# Mutating a minibinder against a tail assembly chaperone

The site on this Eubacteriales tail assembly chaperone poses a mixed chemical problem. Hydrophobic side chains lie among acidic and basic ones across helices, strands and loops, so a binder must cover nonpolar surface without stranding nearby charges. The starting design is a 74-residue minibinder with three helices. All structures and binding outcomes here come from computational prediction, not measurement.

Target sequence: MMELTIKGQVYQFNFGMGFLREINKQTNMPVDGLPGVKKDVGFRYALMNLVNGDPDALVNILDVANKGQDPRVTRNILDDYIDDEDTDIDELTDTVMGFLENANATKKATNEIVETLEKEKQKMEAEEARKRELMA

Starting binder: MSWEDLSKEEKIDVFAKQFERLKEEIKKEGYNPDNTREARFGLLFLFLAFKDDFDPDEADKIAKKIEIALDKLR

Backbone model:
């Protein structure tokens, strides 16, 4: 289980099935022509934004992973922690990614998403390099 | 009825409709180079949201369709 100490208080974060269910419900794709049928896609959405460096995704993931833990962290406490200049956001993101890559509930989806996004990043970098050469 | 109750053929149809809608939205927005990042995110998200619902052959077919659309934005 991941822990953070914020202003002297230790908070715990669980990336298990409870986390997965709660975060998946945050974003859904309704199905045209089938009222009430929808695909819950919130984990993939949140993770893609986290990998792209969105600090709001980081706050949201931590907030959901703390649900059901005692003590409960407030959103304001998380926001202030992210805003603090002493917080290394890249290191925190790497820590969260490490737990997502190893947790039974999330590791398969996390690794597939990271691989897909890395392949696209490489293709963009190659295309930008090709364009730069043509202009030179 | 839930998403899991849909057949593979029904899930393929849902993907196809979502993909056509996304392509029409990209075309309507008239994205400049700075905005293509958002369009590529949407295409990758659509692929990642659906790929695990399909067997490997079907996942490969949707990956190829997504790649063709991504190529136009690079």
């Amino acid at each position: 289980m991941m822990e953070l100490t914020i202003k002297g208080q230790v908070y715990q974060f669980n990336f298990g099935m409870g986390f997965l269910r709660e975060i998946n419900k945050q974003t859904n794709m309704p199905v045209d022509g089938l009222p009430g049928v929808k695909k819950d896609v919130g984990f993939r959405y949140a993770l893609m934004n986290l990998v792209n460096g969105d600090p709001d995704a980081l706050v949201n993931i931590l907030d959901v992973a703390n649900k059901g833990q005692d003590p409960r962290v407030t959103r304001n406490i998380l926001d202030d922690y992210i805003d603090d200049e002493d917080t290394d956001i890249d290191e925190l993101t790497d820590t969260v990614m490490g737990f997502l890559e190893n947790a039974n509930a999330t590791k398969k989806a996390t690794n597939e998403i990271v691989e897909t996004l890395e392949k696209e990043k490489q293709k963009m970098e190659a295309e930008e390099a090709r364009k730069r050469e043509l202009m030179a | 009825m839930s998403w899991e109750d849909l057949s593979k053929e029904e899930k393929i149809d849902v993907f196809a409709k979502q993909f056509e809608r996304l392509k029409e939205e990209i075309k309507k927005e008239g994205y400049n180079p700075d905005n293509t990042r958002e369009a590529r995110f949407g295409l990758l998200f659509l692929f990642l949201a659906f790929k695990d619902d399909f067997d490997p052959d079907e996942a490969d077919k949707i990956a190829k369709k997504i790649e063709i659309a991504l190529d136009k934005l690079r």

Each candidate is built on, and compared with, the current lead, which is initially the starting design. Mutations always refer to the binder.

## W3E, R40K, L48F, K51N

Binder Trp3 rests on target Val31 and Lys39, and Leu48 on target Met48, Ile113 and Thr116. Binder Arg40 and Lys51 form salt bridges with target Glu120 and Glu112, respectively. The candidate is predicted to be strongly affinity-lowering, with no reliable bound structure. Lost packing and charge pairing may both contribute.

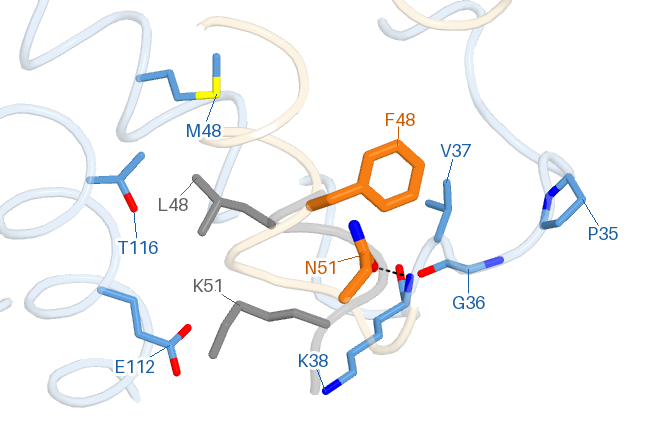
L48F and K51N near target Met48, Glu112 and Thr116, with old side chains gray, new ones orange and target residues blue. Dashes in these pictures mark polar contacts in a single prediction; only those that persist from model to model count as bonds in the text.

## Q18M, R40G, F41V

Binder Gln18 touches target Met29, Arg40 reaches target Glu120 and Met124, and Phe41 covers target Tyr45, Met48, Asn49 and Asn52. In short, predicted binding is far worse, and the binder cannot be placed with confidence. Shrinking adjacent side chains in helix 2 probably removes needed surface.

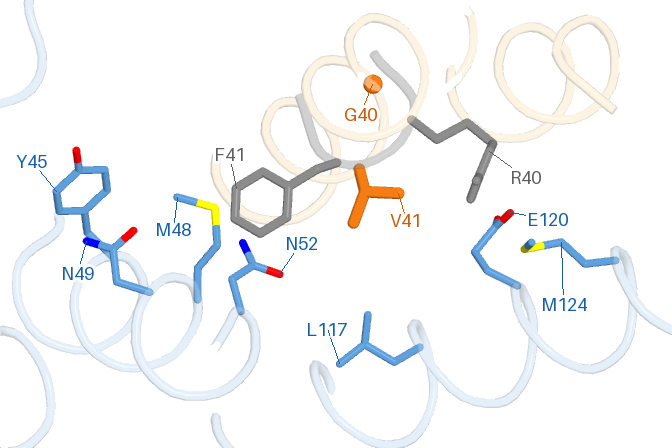
F41V and R40G with target Tyr45, Met48, Glu120 and Met124.

## R21T, L46K, K51R, E67I

Binder Arg21, Lys51 and Glu67 pair with target Asp32, Glu112 and Lys123, respectively, while binder Leu46 grazes target Met29. Introduced together, these mutations are a major predicted setback, leaving no dependable pose. Threonine and isoleucine cannot form salt bridges, and lysine may disturb nonpolar packing at position 46.

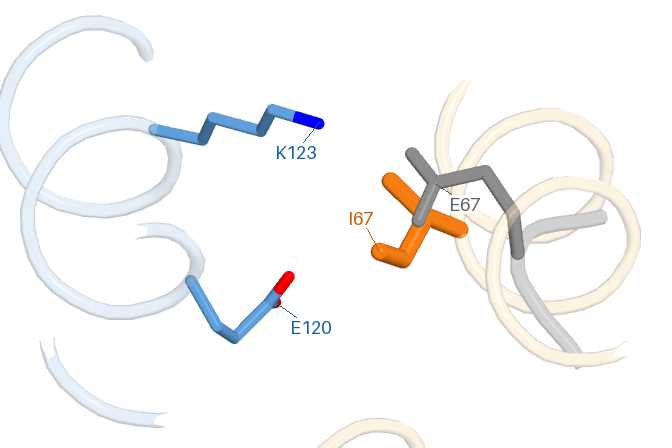
E67I beside target Glu120 and Lys123.

## V14A, K51R, E67D

Binder Val14 packs against target Val31, while Lys51 and Glu67 pair with target Glu112 and Lys123. As far as predicted binding goes, the candidate is neutral, and the current lead stays.

Binder Ala14 only brushes target Val31, Arg51 lies against target Glu112 without a salt bridge, and Asp67 keeps the pairing with target Lys123. Binder Arg40 loses its salt bridge, but Gln18 gains a hydrogen bond to the target Pro30 backbone, and Leu6 and Leu44 reach target Leu34 and Leu117. Gains and losses may cancel.

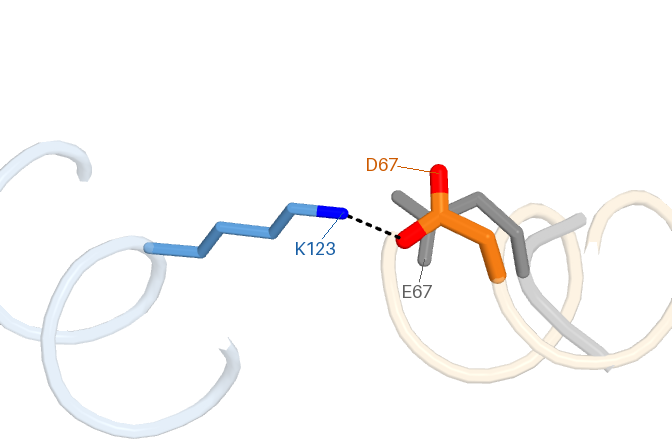
E67D beside target Lys123.

## S2T, W3Y, Q18Y

Binder Ser2 skims target Val37, Trp3 contacts target Val31 and Lys39, and Gln18 meets target Met29. This set is predicted to be affinity-enhancing and becomes the current lead.

Binder Thr2 remains peripheral, and Tyr3 keeps only target Lys39. Binder Tyr18 packs on target Met29 and hydrogen-bonds to the target Pro30 backbone. Elsewhere, binder Leu44 gains target Leu117, and Ala49 loses target Val41. A ring with a hydrogen-bond donor plausibly suits a strand offering both nonpolar surface and exposed backbone, although no mutation is tested alone.

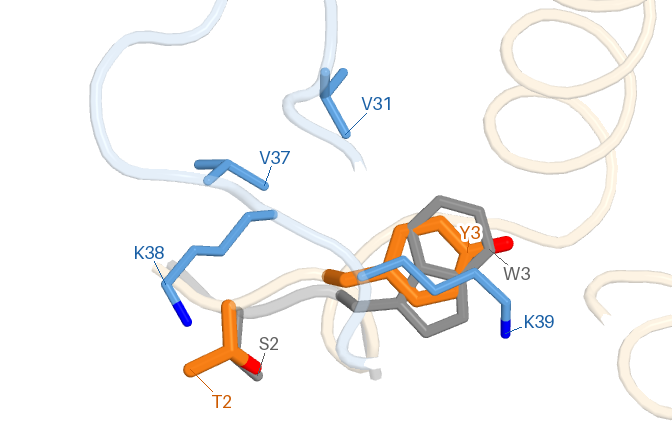
W3Y and S2T near target Val31, Val37 and Lys39.

## Y3I, Y18F, A49T, R74W

Binder Tyr3 and the Ala49 backbone engage target Lys39, and Tyr18 bonds to target Pro30. Binder Arg74 pairs with target Glu120 and lies along target Lys123, Met124 and Glu127. The modelled result is much worse, without a credible complex. Losing the Tyr18 hydroxyl and the Arg74 charge could each remove a polar anchor.

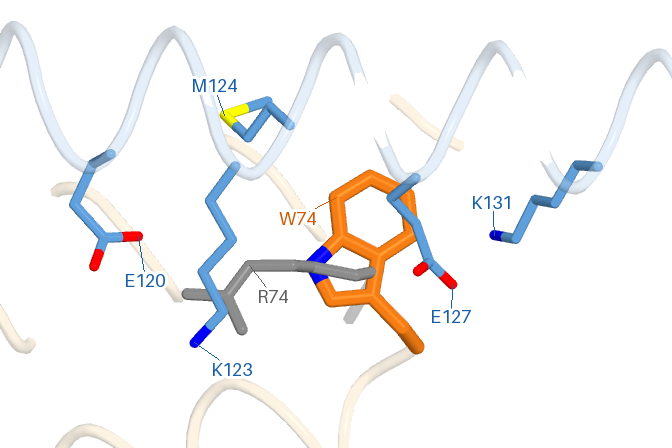
R74W with target Glu120, Lys123, Met124 and Glu127.

## F45N, E67L, R74Q

Binder Phe45 contacts target Met29, Val41, Arg44, Tyr45 and Met48, while Glu67 and Arg74 pair with target Lys123 and Glu120. These mutations deal predicted binding a severe setback, and no trustworthy pose emerges. Asparagine probably suits this largely hydrophobic patch poorly, and neither helix 3 replacement at position 67 nor its terminal neighbor at 74 has a charged side chain.

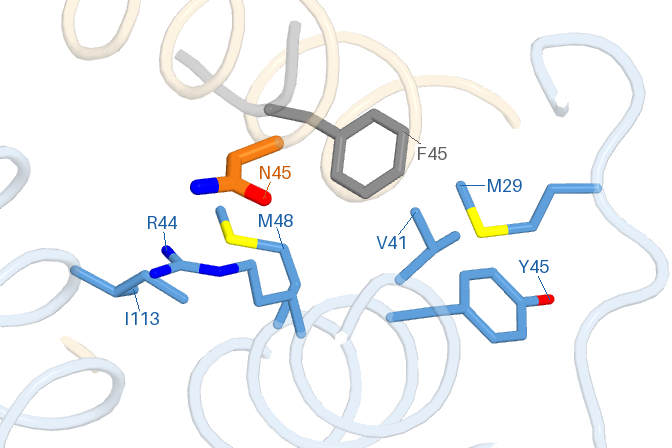
F45N among target Met29, Val41, Arg44, Tyr45 and Met48.

## R40Y, F50E, L70K, R74E

Binder Arg40 now touches only target Met124, Phe50 covers target Met29 and Lys39, and Leu70 and Arg74 meet target Glu120. For computed binding, the combination is highly detrimental, and placement is uncertain. Charges replace hydrophobic side chains, and binder Glu74 would probably repel the target glutamates.

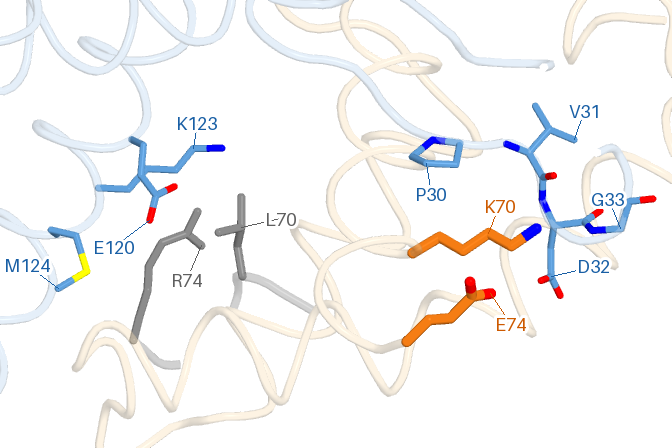
R74E and L70K, overlaid on the earlier design's pose, with target Asp32, Glu120 and Lys123 among the residues drawn.

## F45Y, L70F, R74A

Binder Phe45 occupies the patch around target Tyr45 and Met48, Leu70 leans on target Glu120, and Arg74 pairs with that glutamate. Predicted affinity falls sharply, with no convincing bound arrangement. The added hydroxyl and bulk may fit poorly, but losing the arginine could be enough.

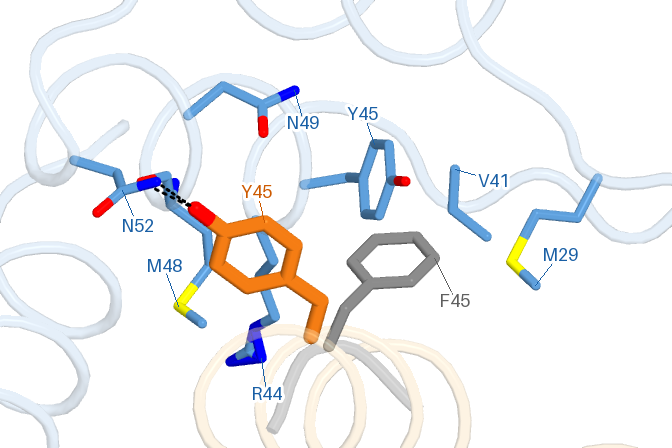
F45Y near target Val41, Arg44, Tyr45 and Met48.

## Y3W, Y18K, F45V, R74Y

Binder Tyr3 touches target Lys39, Tyr18 target Met29 and Pro30, Phe45 the target Met48 patch, and Arg74 target Glu120. The prediction is far worse, and the complex is unresolved. Tryptophan served at position 3 in the starting design, so the other mutations are likelier causes. Valine, for example, has less reach than phenylalanine and favors helices less.

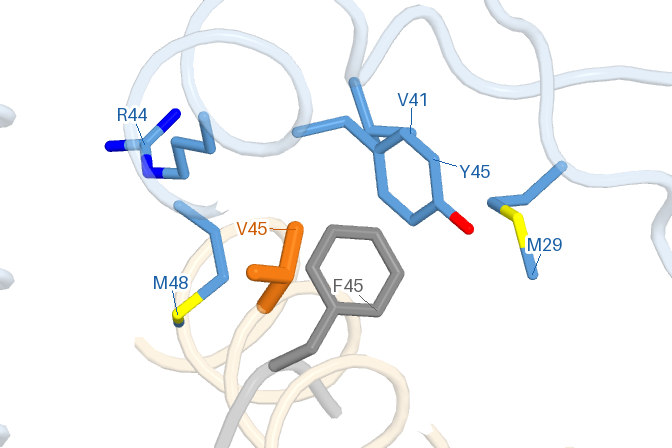
F45V with target Met29, Val41, Tyr45 and Met48.

## M1L, Y18I, R40Y, L44N

Binder Met1 contacts target Val37, Tyr18 target Met29 and Pro30, Arg40 target Met124, and Leu44 target Leu117 and Glu120. Introduced into the current lead, the set is a large predicted setback and yields no firm pose. Isoleucine cannot supply the tyrosine's hydrogen bond, and asparagine offers little nonpolar surface to target Leu117.

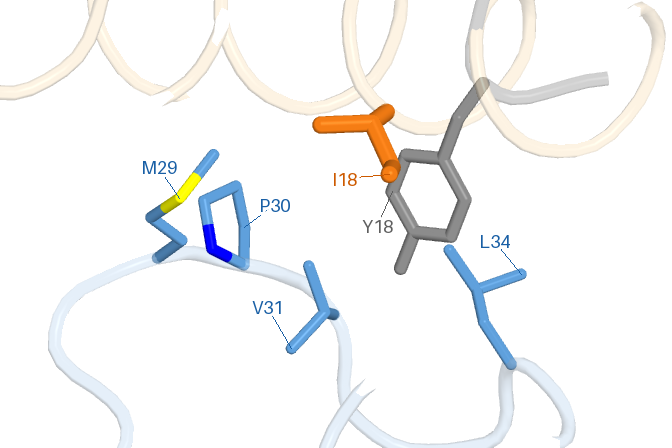
Y18I beside target Met29, Pro30 and Val31.

## Y18W, L48D, R74D

Binder Tyr18 engages target Met29 and Pro30, and Arg74 pairs with target Glu120. Binder Leu48 packs against target Met48, Ile113 and Thr116, with its backbone bonded to target Arg44. For predicted binding, this candidate is strongly detrimental.

Binder Trp18 keeps the bond to target Pro30, and Asp48 touches target Ile113 and forms a salt bridge with target Arg44, but loses target Met48 and Thr116. Binder Asp74 has no lasting contact, Leu70 leaves target Glu120, and Leu44 leaves target Leu117. The new salt bridge apparently cannot offset these losses along the target helix.

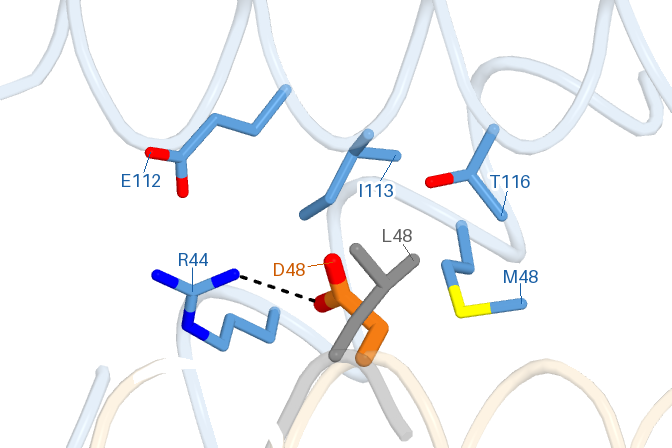
L48D among target Arg44, Met48, Ile113 and Thr116.

## F45L, F47Y, L48N, K51R

Binder Phe45 covers the target Met48 patch, and Phe47 has no consistent contact. Binder Leu48 touches target Met48, Ile113 and Thr116, and Lys51 pairs with target Glu112. The candidate is predicted to enhance affinity and becomes the current lead.

Binder Leu45 retains target Arg44, Tyr45 and Met48, while Tyr47 grazes target Thr116. Binder Asn48 keeps the backbone bond to target Arg44 and packs on target Ile113 and Thr116. Both Asn48 and Arg51, which lies against target Glu112, hydrogen-bond to that threonine. Binder Arg40 and Ala49 also gain packing on target Glu120 and Val41, respectively. Satisfying the threonine hydroxyl may explain the gain, but the credit belongs to the set: K51R also appeared in a neutral candidate and a much worse one.

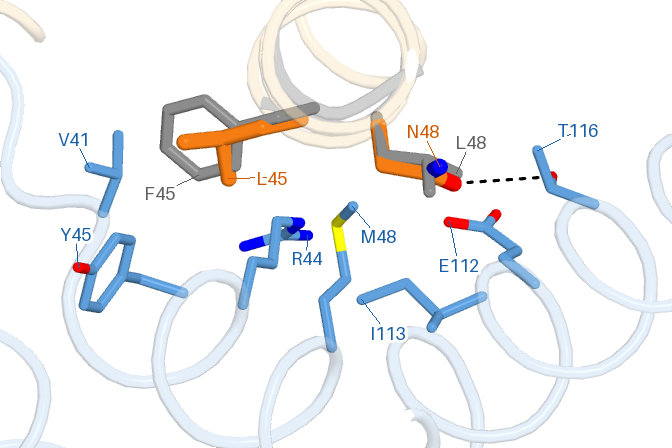
L48N and F45L with target Arg44, Tyr45, Met48, Ile113 and Thr116.

## Y3F, A49L, D53S

All of these binder positions meet target Lys39: Tyr3 by packing, Ala49 through its backbone and Asp53 by a salt bridge. Put briefly, modelled binding is much worse, with no secure placement. Serine forfeits the charge pairing, and leucine may crowd the close approach to target Val41.

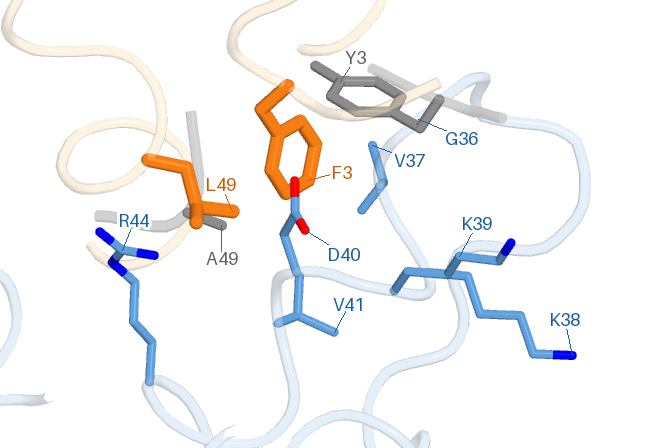
A49L and Y3F near target Val37, Lys39 and Val41.

## Y18F, R21V, F50W, E67K

Binder Tyr18 bonds to target Pro30, Arg21 now only grazes target Asp32, Phe50 covers target Met29 and Lys39, and Glu67 pairs with target Lys123. The mutations bring a steep predicted setback and no reliable complex. Phenylalanine lacks the hydrogen-bond donor, and binder Lys67 could repel target Lys123.

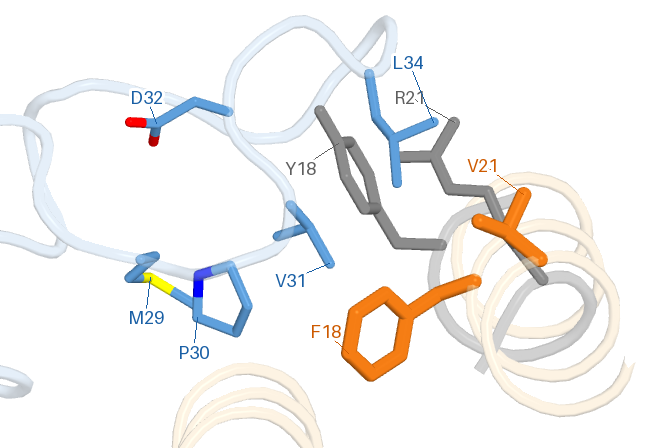
Y18F and R21V near target Met29, Pro30 and Asp32.

## F41Y, L45Y, F50Y

Binder Phe41 and Leu45 share target Tyr45 and Met48, while Phe50 rests on target Met29 and Lys39. In terms of expected binding, the tyrosines are very detrimental, and the pose is undetermined. Their hydroxyls may be buried without partners, and position 45 also grows bulkier.

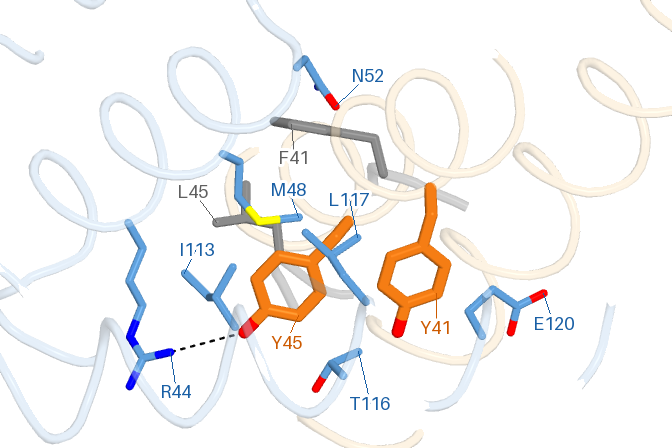
F41Y and L45Y with target Arg44, Met48, Asn52 and Leu117.

## F41P, D53A, R74K

Binder Phe41 packs on target Tyr45, Met48 and Asn49, while Asp53 and Arg74 pair with target Lys39 and Glu120. The set is computed to be markedly affinity-lowering, with no credible pose. Proline probably distorts helix 2 and alanine removes a salt bridge, so whether lysine could replace Arg74 remains open.

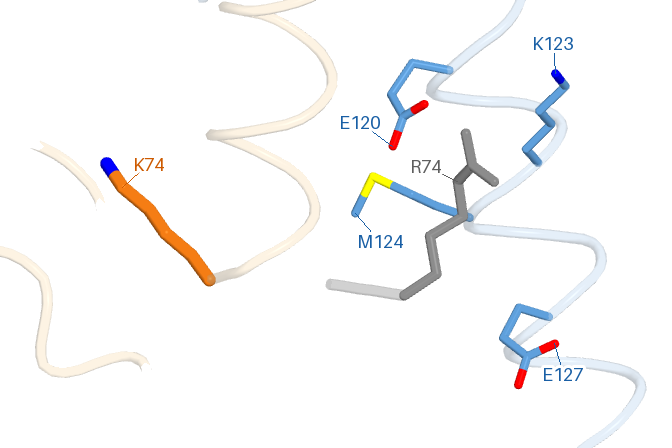
R74K, overlaid on the earlier design's pose, near target Glu120, Lys123 and Glu127.

## Y18P, L44K, R74E

Binder Tyr18 engages target Met29 and Pro30, while Leu44 and Arg74 both meet target Glu120. The predicted verdict is far worse, without a dependable bound structure. Proline may disrupt helix 1, and glutamate would face an acidic target surface.

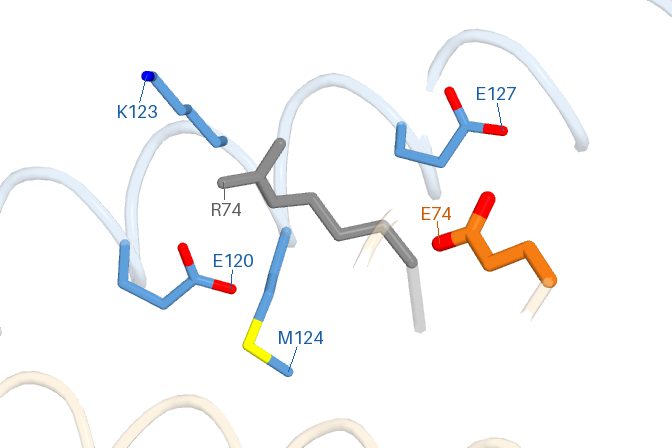
R74E, overlaid on the earlier design's pose, near target Glu120, Met124 and Glu127.

## V14A, L44G, L46V

Binder Val14 touches target Val31, Leu44 packs on target Glu120, and Leu46 skims target Met29. These mutations are a heavy predicted setback, and the binder finds no well-supported position. V14A was tolerated in an earlier combination, so suspicion falls on helix 2, where glycine and valine reduce both packing and helical preference.

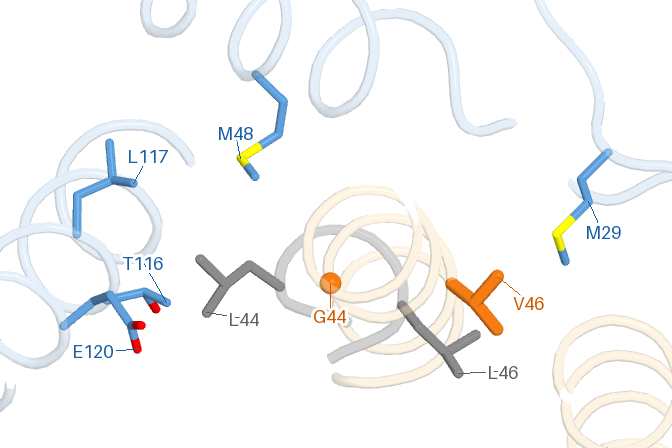
L44G and L46V with target Met29, Leu117 and Glu120.

## The best design and what the target favors

The best design carries S2T, W3Y, Q18Y, F45L, F47Y, L48N and K51R. It is predicted to bind better than the start, with a confidently modelled interface.

Final binder: MTYEDLSKEEKIDVFAKYFERLKEEIKKEGYNPDNTREARFGLLLLYNAFRDDFDPDEADKIAKKIEIALDKLR

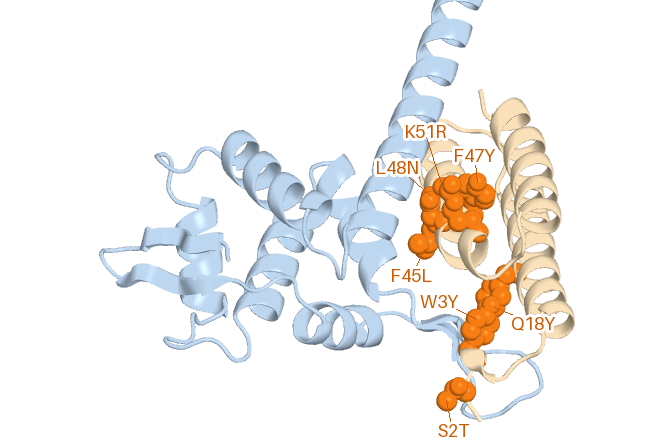
The final complex, with the target pale blue, the binder pale orange and side chains that differ from the start as orange spheres.

Because every candidate combines mutations, preferences at single positions are inferences. The predictions favor a hydrophobic center on binder helix 2: Phe41 and Leu45 against target Tyr45 and Met48, Phe50 against target Met29, and Leu44 along target Glu120. Beside it, they favor a small Ala49 near target Val41, with Asn48 and Arg51 hydrogen-bonding to target Thr116. On helix 1, binder Tyr18 combines packing with a bond to the target Pro30 backbone.

Around this center, the favored designs keep complementary charges: binder Asp52 for target Arg44, Asp53 for target Lys39, an acid at position 67 for target Lys123, and Arg74 for target Glu120. Every candidate that replaces binder Arg74 or Arg40 is predicted to bind far worse, although always alongside other mutations. The predictions also disfavor proline or glycine within the helices, polar groups at binder positions 41, 44, 45 and 50, and charge reversals at positions 67 and 74.